The target is a rubrerythrin diiron-binding domain-containing protein from Clostridiaceae: MAIQFDGSKLLQTIIRNEAKVAEFYSNLAAQMEEGKGKKIFESLAQDELKHEKIYTGLLNRLPDEGRLELTEDDASYIALLIETDIFSQSDDVLTKIQGKFSKEDALHIAEKIERDAILYINELKLLFPELAPDEINIVLAEEKKHLRMVLSKEADASVKLLGL

The starting design was a 76-residue minibinder: SIEEEIRQQRRKIRRFVKDAKRYIRRAKAEIDELFDSGDDDAADDLWDRVIDVEIEFRRRYKRMLVRLRELEEAAQ

The predicted pose of the binder on its target:
């Protein structure tokens, strides 16, 4: 049975997340000594601000103001993604970064952030296949590059499937 | 029964996670081997494909959680 779903909520979540990810990377860079590591996180922060602007510009381009007819399963799945998002919790990562982070802890958090960003982009593409596909594919490629960069820095790149 | 369906869904989830982790471990080992042999382009290509597979695994996993939640709510 198909139900009405507000698909703009996914895009709004993505926009909020890009802003928070940029803040996360900026705060990490601010805690680091000058060097390549600091420059990497500064660059990641700038990329996420660029992504935020891209997605914000898409809000007014959603077909039918983001209204979708979804199956109950698809609507429940998207609702679960939004409900359990790492930035939707009261004890989110921005609150945690106020304390000392080990480099390894910061990299694990970054890995989770980048994997979630890629997941959300793919869901957005499925829901709105005609919404700026070239721009969204560029963002997707950049987030995959971010994930590979983060994984290359981890001392133990253990397999992480978010089976939370 | 609803209770049996919940048990079956939990078993499905455990088997899926085990299989997904096994695949990812093997894929990462292959990626590492390609880098070690200097075939960096092939390693990057495989890594990109593995990321796509990981995303599909996470999508399926989260959908299995939705089903489990629905069963648990129906049991109340």
């Amino acid at each position: 049975m198909a139900i009405q779903f507000d698909g703009s909520k996914l895009l709004q979540t993505i926009i909020r997340n890009e802003a928070k990810v940029a803040e996360f990377y900026s705060n990490l860079a601010a805690q680091m000594e000058e060097g390549k590591g600091k420059k990497i996180f500064e660059s990641l922060a700038q990329d996420e601000l660029k992504h935020e602007k891209i997605y914000t510009g898409l809000l007014n381009r959603l077909p039918d103001e983001g209204r979708l007819e979804l199956t109950e399963d698809d609507a429940s799945y998207i609702a679960l993604l939004i409900e359990t998002d790492i930035f939707s919790q009261s004890d989110d990562v921005l609150t945690k970064i106020q304390g000392k982070f080990s480099k390894e802890d910061a990299l694990h958090i970054a890995e989770k952030i980048e994997r979630d960003a890629i997941l959300y982009i793919n869901e957005l593409k499925l829901l709105f296949p005609e919404l700026a596909p070239d721009e969204i594919n560029i963002v997707l490629a950049e987030e995959k590059k971010h994930l590979r960069m983060v994984l290359s820095k981890e001392a133990d790149a253990s397999v992480k499937l978010l089976g939370l | 029964s609803i209770e049996e369906e919940i048990r079956q869904q939990r078993r499905k989830i455990r088997r899926f996670v085990k299989d997904a982790k096994r695949y990812i471990r093997r894929a990462k080992a292959e990626i590492d081997e390609l880098f070690d042999s200097g075939d960096d382009d092939a390693a990057d290509d495989l890594w990109d494909r593995v990321i796509d597979v990981e995303i599909e695994f996470r999508r399926r996993y989260k959908r299995m959680l939705v089903r489990l939640r629905e069963l648990e709510e129906a049991a109340q």

The site was mostly helical, with an acidic end at target Asp73 and Asp74, a hydrophobic stretch around Tyr77, Leu80, Leu81 and Leu119, and a basic patch of Arg115, Lys144 and Arg148. The binder's second helix lay along this surface, while its first reached the target's C-terminal loop. Below, residues numbered up to 70 are the binder's, and higher numbers are the target's. All structures and outcomes here are computed predictions, unverified by experiment.

## Aspartate at 63

With aspartate in place of Arg63, the complex was predicted to be far less stable. Arg63 had formed a salt bridge with target Asp74 and rested against Tyr77, and the variant could not be placed reliably. Reversing the charge probably turned attraction to the acidic end into repulsion.

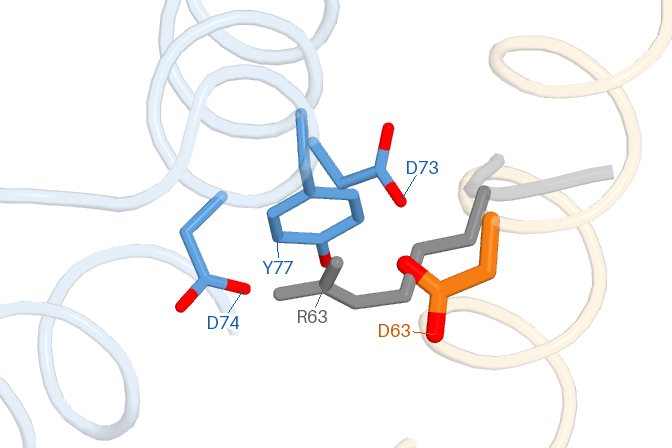
Aspartate (orange) in place of binder Arg63 (gray), with target Asp73, Asp74 and Tyr77 (blue). Throughout, dashed lines are the polar contacts of just the one model drawn; only those that persist from model to model count as bonds in the text.

## Alanine at 25

Taken on its own, alanine in place of Arg25 appeared neutral for predicted binding. This first-helix arginine had only grazed target Val159, and alanine made no lasting contact, so there was apparently little to lose. The parent was kept.

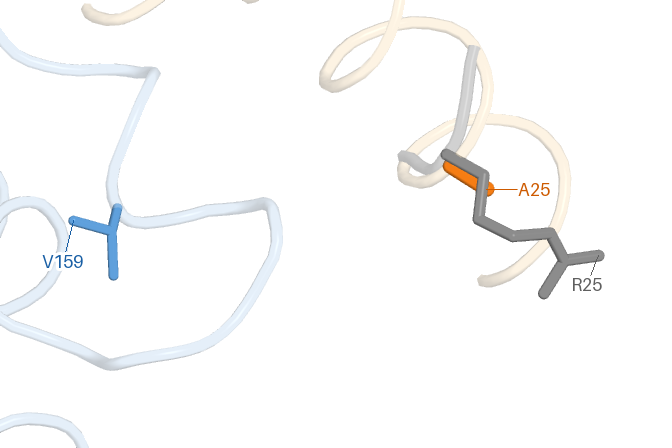
Alanine in place of binder Arg25, with target Val159.

## Glutamate at 63

The variant with glutamate in place of Arg63 was predicted to bind far worse. Where arginine had engaged target Asp74 and Tyr77, there was again no dependable pose. An extra methylene did not help, which suggested that the negative charge was the problem.

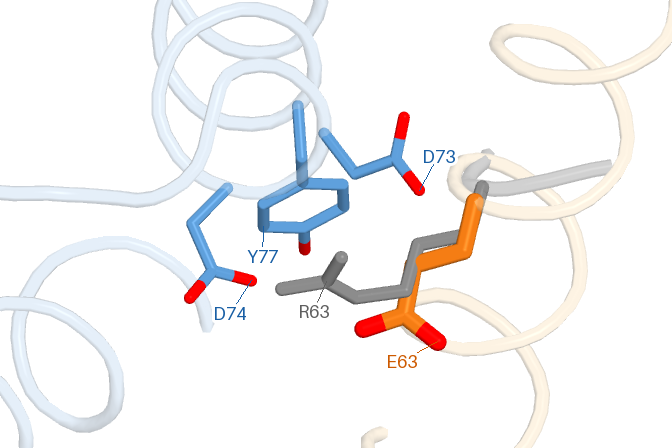
Glutamate in place of binder Arg63, with target Asp73, Asp74 and Tyr77.

## Phenylalanine at 65

For phenylalanine in place of Leu65, the takeaway was that predicted binding held steady. The ring settled against target Leu80, which leucine had only brushed, and binder Lys21 picked up target Leu162. The added packing brought no evident benefit, and the substitution was not retained.

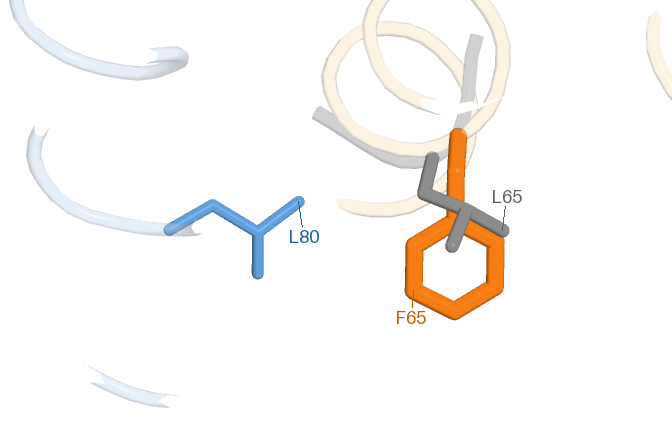
Phenylalanine in place of binder Leu65, with target Leu80.

## Isoleucine at 63

Modeling suggested that, with isoleucine in place of Arg63, the binder lost affinity. Isoleucine still lay against target Tyr77 but could not pair with Asp74, and new contacts with the target loop did not compensate. The penalty was smaller than for either acid, as would fit losing an attraction without adding a repulsion.

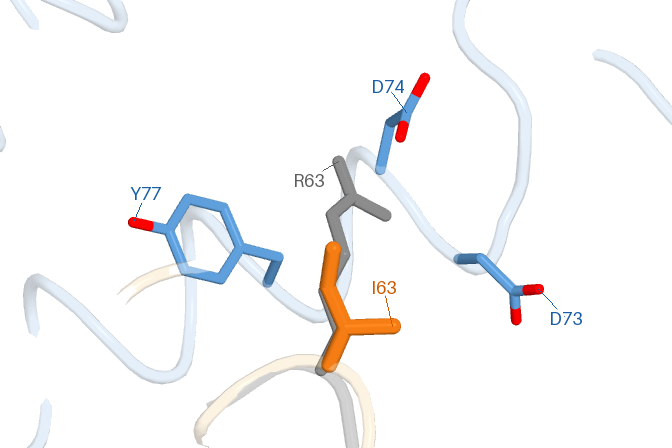
Isoleucine in place of binder Arg63, with target Asp73, Asp74 and Tyr77.

## Aspartate at 70

Once the binder acquired aspartate in place of Glu70, the complex was predicted to be more stable. Both acids sat near the like charge of target Asp73, so the contacts did not explain the gain, although a shorter side chain may have eased the repulsion. This variant became the parent.

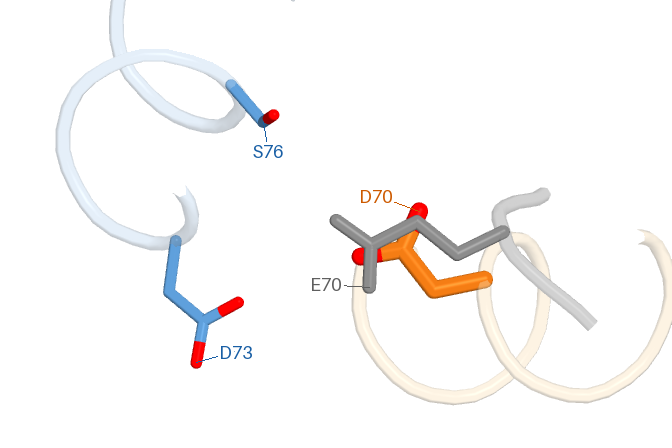
Aspartate in place of binder Glu70, with target Asp73 and Ser76.

## Glutamine at 54

By itself, glutamine in place of Glu54 made little difference to computed binding. The salt bridge to target Arg115 became a hydrogen bond. Elsewhere, binder Asp44 gained a bridge to target Arg148 while binder Asp48 lost one to Lys144, and these shifts may have balanced out. The parent stayed as it was.

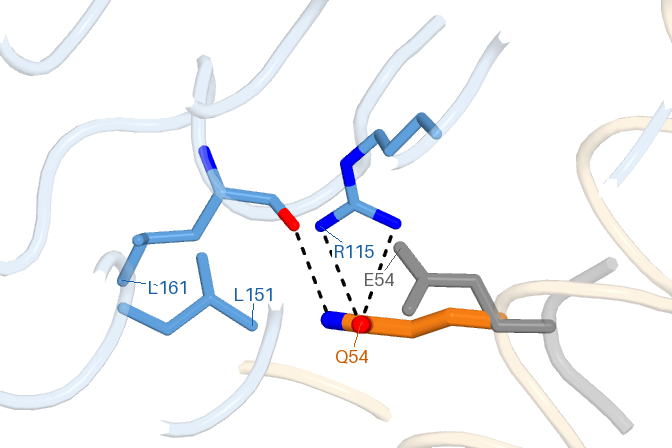
Glutamine in place of binder Glu54, with target Arg115, Leu151 and Leu161.

## Tyrosine at 51, methionine at 58

The variant with tyrosine in place of Ile51 and methionine in place of Arg58 was predicted to bind far worse. Ile51 had nestled among target Lys144, Leu147 and Arg148, while Arg58 had bridged to Asp116 and hydrogen-bonded to the Arg115 backbone. No reliable pose emerged, and this variant alone could not apportion the blame.

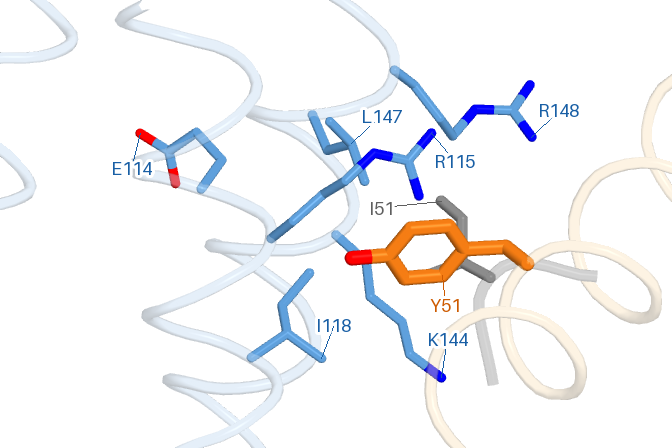
Tyrosine in place of binder Ile51, with target Glu114, Arg115, Ile118, Lys144, Leu147 and Arg148.

## Isoleucine at 69

With isoleucine in place of Arg69, predicted binding deteriorated. In the parent, arginine only skimmed target Ser76 and Leu80, and isoleucine skimmed Leu80 alone, which explained little. Arg69 had bridged to target Glu83 in the starting model, so its charge may still have mattered.

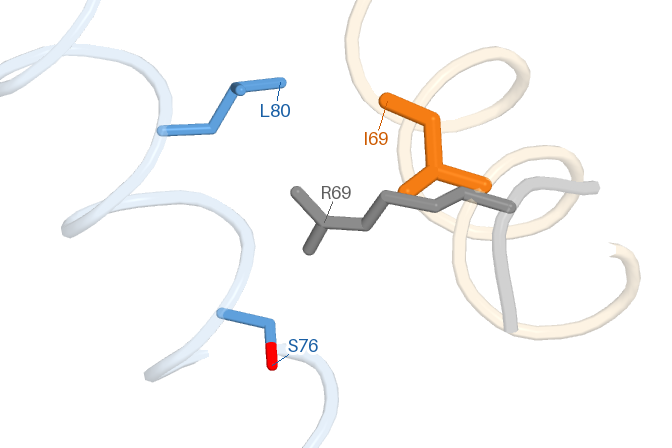
Isoleucine in place of binder Arg69, with target Ser76 and Leu80.

## Methionine at 58

Modeling suggested that, with methionine in place of Arg58, the binder gained affinity. Methionine gave up the bridge to target Asp116 and the backbone hydrogen bond but stayed against Arg115. Removing a positive charge beside target Lys112 and Arg115 plausibly outweighed those losses. This variant became the parent, and it implied that the earlier pair had suffered from the bulky Tyr51, alone or in combination.

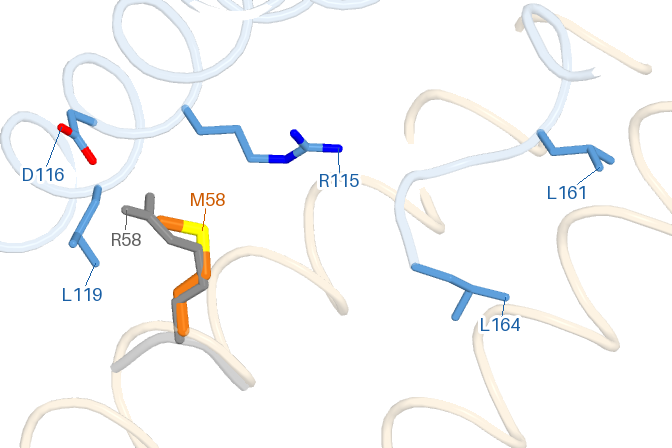
Methionine in place of binder Arg58, with target Arg115, Asp116, Leu119, Leu161 and Leu164.

## Tyrosine at 62

Given tyrosine in place of Lys62, the complex was expected to be about as stable as before. Lysine had lain across target Tyr77, Leu81 and Leu119, and the ring kept these and added Leu80. Losses elsewhere, including binder Asp48's bridge to target Lys144, may have offset that gain. Lysine was kept.

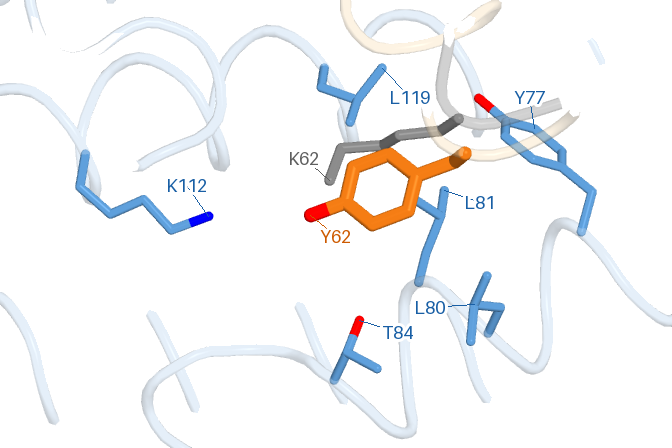
Tyrosine in place of binder Lys62, with target Tyr77, Leu80, Leu81, Thr84, Lys112 and Leu119.

## Glutamine at 35, glycine at 52

Taken together, glutamine in place of Phe35 and glycine in place of Asp52 appeared to disfavor binding in the model. Position 35 made no stable target contact either way, whereas Gly52 lost the salt bridge to target Lys144. Glycine can also loosen a helix, but neither substitution was tested alone.

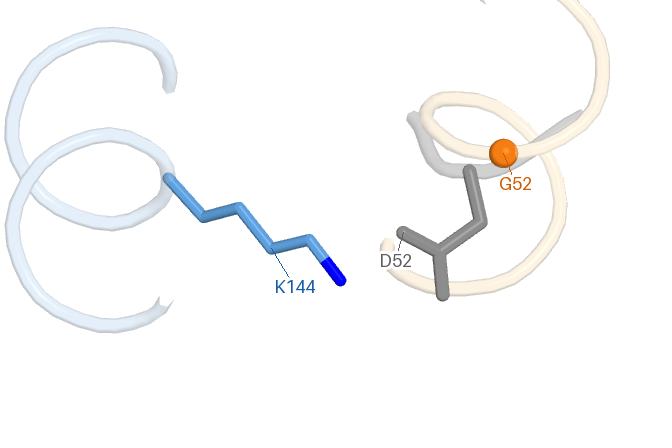
Glycine in place of binder Asp52, with target Lys144.

## Glutamate at 52, histidine at 63

The variant with glutamate in place of Asp52 and histidine in place of Arg63 was predicted to bind far worse. His63 stayed against target Tyr77 but lost Asp74, echoing the isoleucine variant. Glu52 preserved the bridge to target Lys144, yet binder Asp48 and Ile51 lost their hold on that lysine, so either substitution could have contributed.

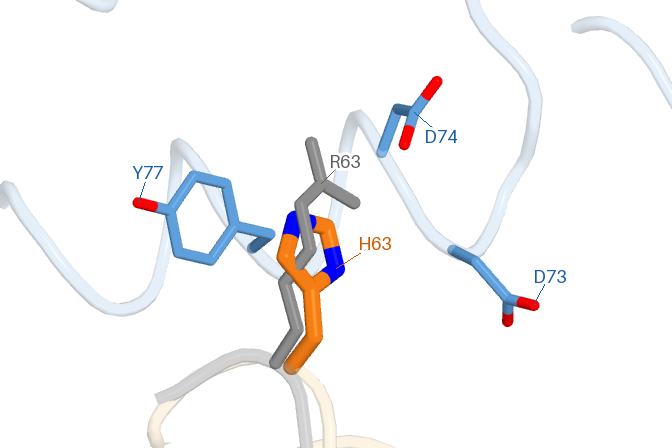
Histidine in place of binder Arg63, with target Asp73, Asp74 and Tyr77.

## Asparagine at 48, aspartate at 54

For asparagine in place of Asp48 and aspartate in place of Glu54, the upshot was that predicted binding improved. Asn48 gave up bridges to target Lys144 and Arg148, only grazing the latter, but binder Asp44 took up Arg148. Asp54 kept the bridge to target Arg115 and now leaned on Leu162, while binder Met58 reached target Leu164. A closer fit to the loop may have helped, though neither substitution could be credited separately. Both entered the parent.

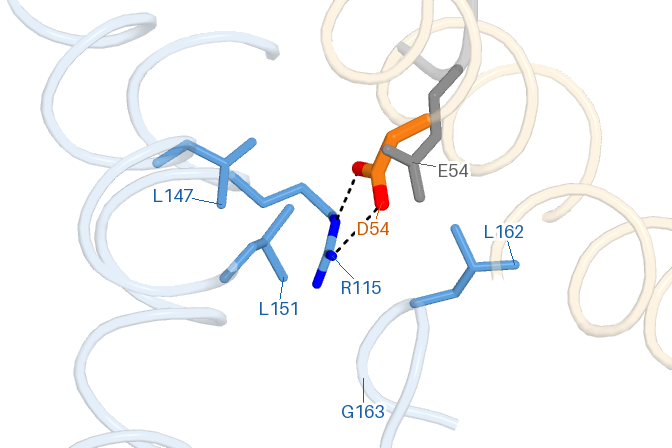
Aspartate in place of binder Glu54, with target Arg115, Leu147, Leu151, Leu162 and Gly163.

## Glycine at 25, tyrosine at 62

Modeling suggested that, with glycine in place of Arg25 and tyrosine in place of Lys62, the binder lost a great deal of affinity. In this parent Arg25 rested on target Leu161, a contact glycine lost. Lys62 had also acquired a hydrogen bond to target Thr84 and a bridge to Asp116. Tyrosine kept the hydrophobic packing but traded those polar partners for a hydrogen bond to Lys112.

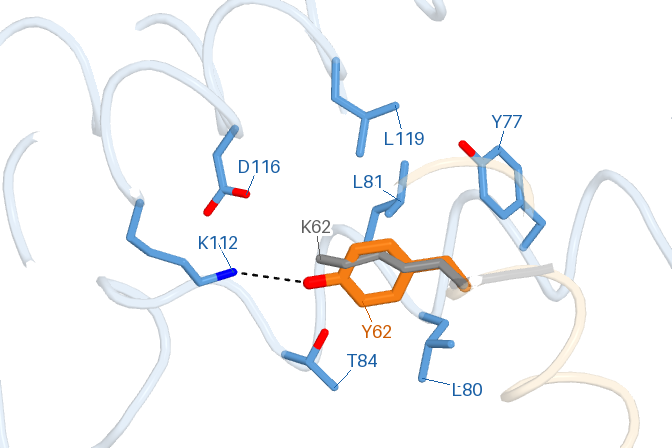
Tyrosine in place of binder Lys62, with target Tyr77, Leu80, Leu81, Thr84, Lys112, Asp116 and Leu119.

## Asparagine at 52, arginine at 57

With asparagine in place of Asp52 and arginine in place of Phe57, the complex was predicted to be far less stable. Asp52 had paired with target Lys144 and Phe57 had covered Leu162, and the variant found no convincing pose. Neutralizing the acid or putting a charge against leucine could each have been responsible.

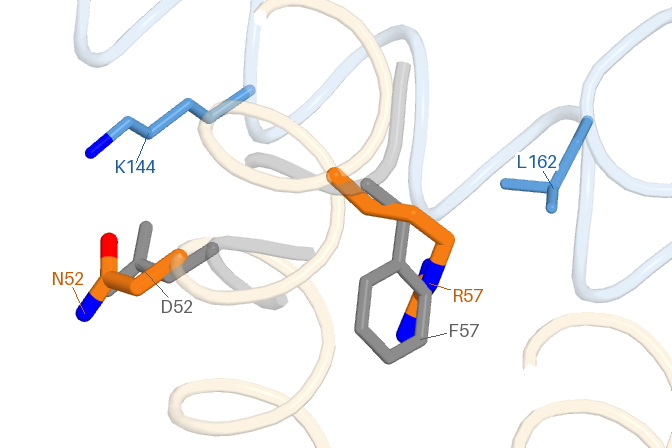
Arginine in place of binder Phe57 and asparagine in place of Asp52, laid onto the parent's pose, with target Lys144 and Leu162.

## Arginine at 54

On its own, arginine in place of Asp54 appeared strongly unfavorable for predicted binding. Aspartate had engaged target Arg115 and Leu162. The binder now adopted a different pose, with Arg54 bridging to target Asp85 and Asp116 and lying against Thr84 and Tyr120. Repulsion from Arg115 probably upset the original arrangement.

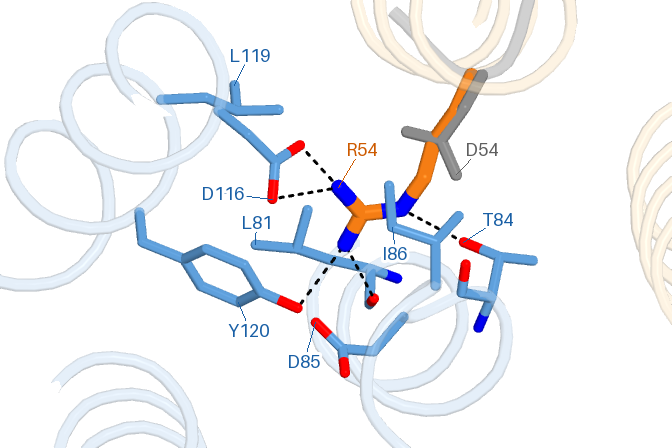
Arginine in place of binder Asp54, with the parent laid onto the new pose, near target Leu81, Thr84, Asp85, Asp116 and Tyr120.

## Tyrosine at 62 in the newer parent

The variant with only tyrosine in place of Lys62 was predicted to bind far worse. Tyrosine again exchanged target Thr84 and Asp116 for Lys112 and Leu119, so a large loss did not require Gly25. The same substitution had been neutral earlier, probably because lysine had not yet gained its polar partners.

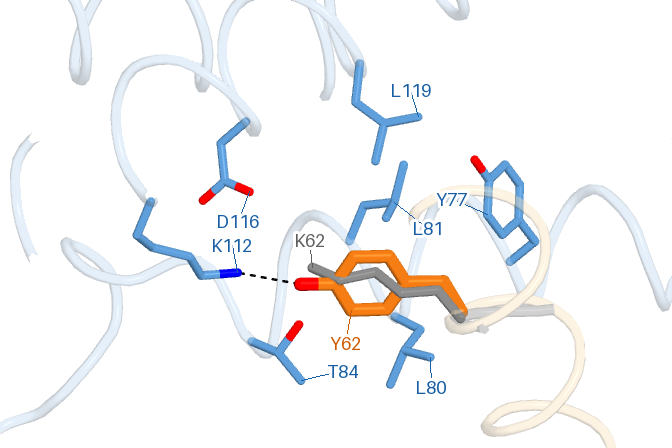
Tyrosine in place of binder Lys62, with target Tyr77, Leu80, Leu81, Thr84, Lys112, Asp116 and Leu119.

## What the predictions favored

The best design carried Asn48, Asp54, Met58 and Asp70 and was predicted to bind far better than the start, with a confidently modeled interface: SIEEEIRQQRRKIRRFVKDAKRYIRRAKAEIDELFDSGDDDAADDLWNRVIDVDIEFMRRYKRMLVRLRDLEEAAQ

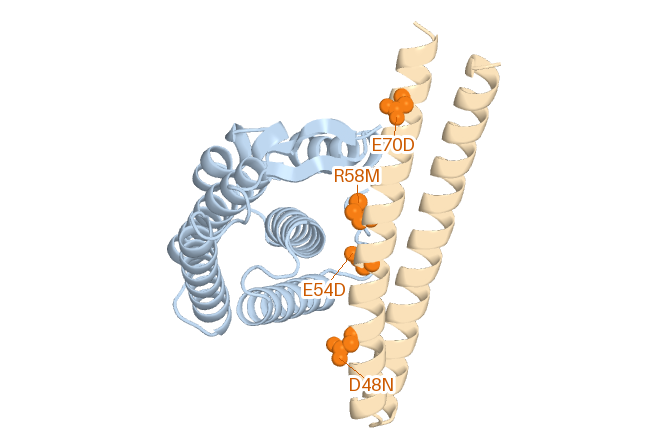
The final complex, with the target pale blue, the binder pale orange and side chains that differ from the start as orange spheres.

The predictions favored a second helix with a hydrophobic face and well-placed charges. Binder Trp47, Ile51 and Ile55 covered the region around target Ile118, Leu147 and Leu151. Phe57, Met58 and Tyr61 met the loop leucines with help from the first helix, and Val66 sat on target Tyr77 and Leu80.

The clearest preference was arginine at 63, facing target Asp74. The models also favored aspartate at 54 facing Arg115 (tested alongside Asn48), lysine at 62 once it reached Asp116, and probably an acid at 52 facing Lys144. Methionine was preferred to arginine at 58, arginine to isoleucine at 69, and the shorter acid at 70.

They argued most clearly against charge reversal at 54 or 63 and against tyrosine at 62 in the final setting. Less certainly, since these came only in pairs, they disfavored a bulky ring at 51, glycine at 52 and a positive charge at 57.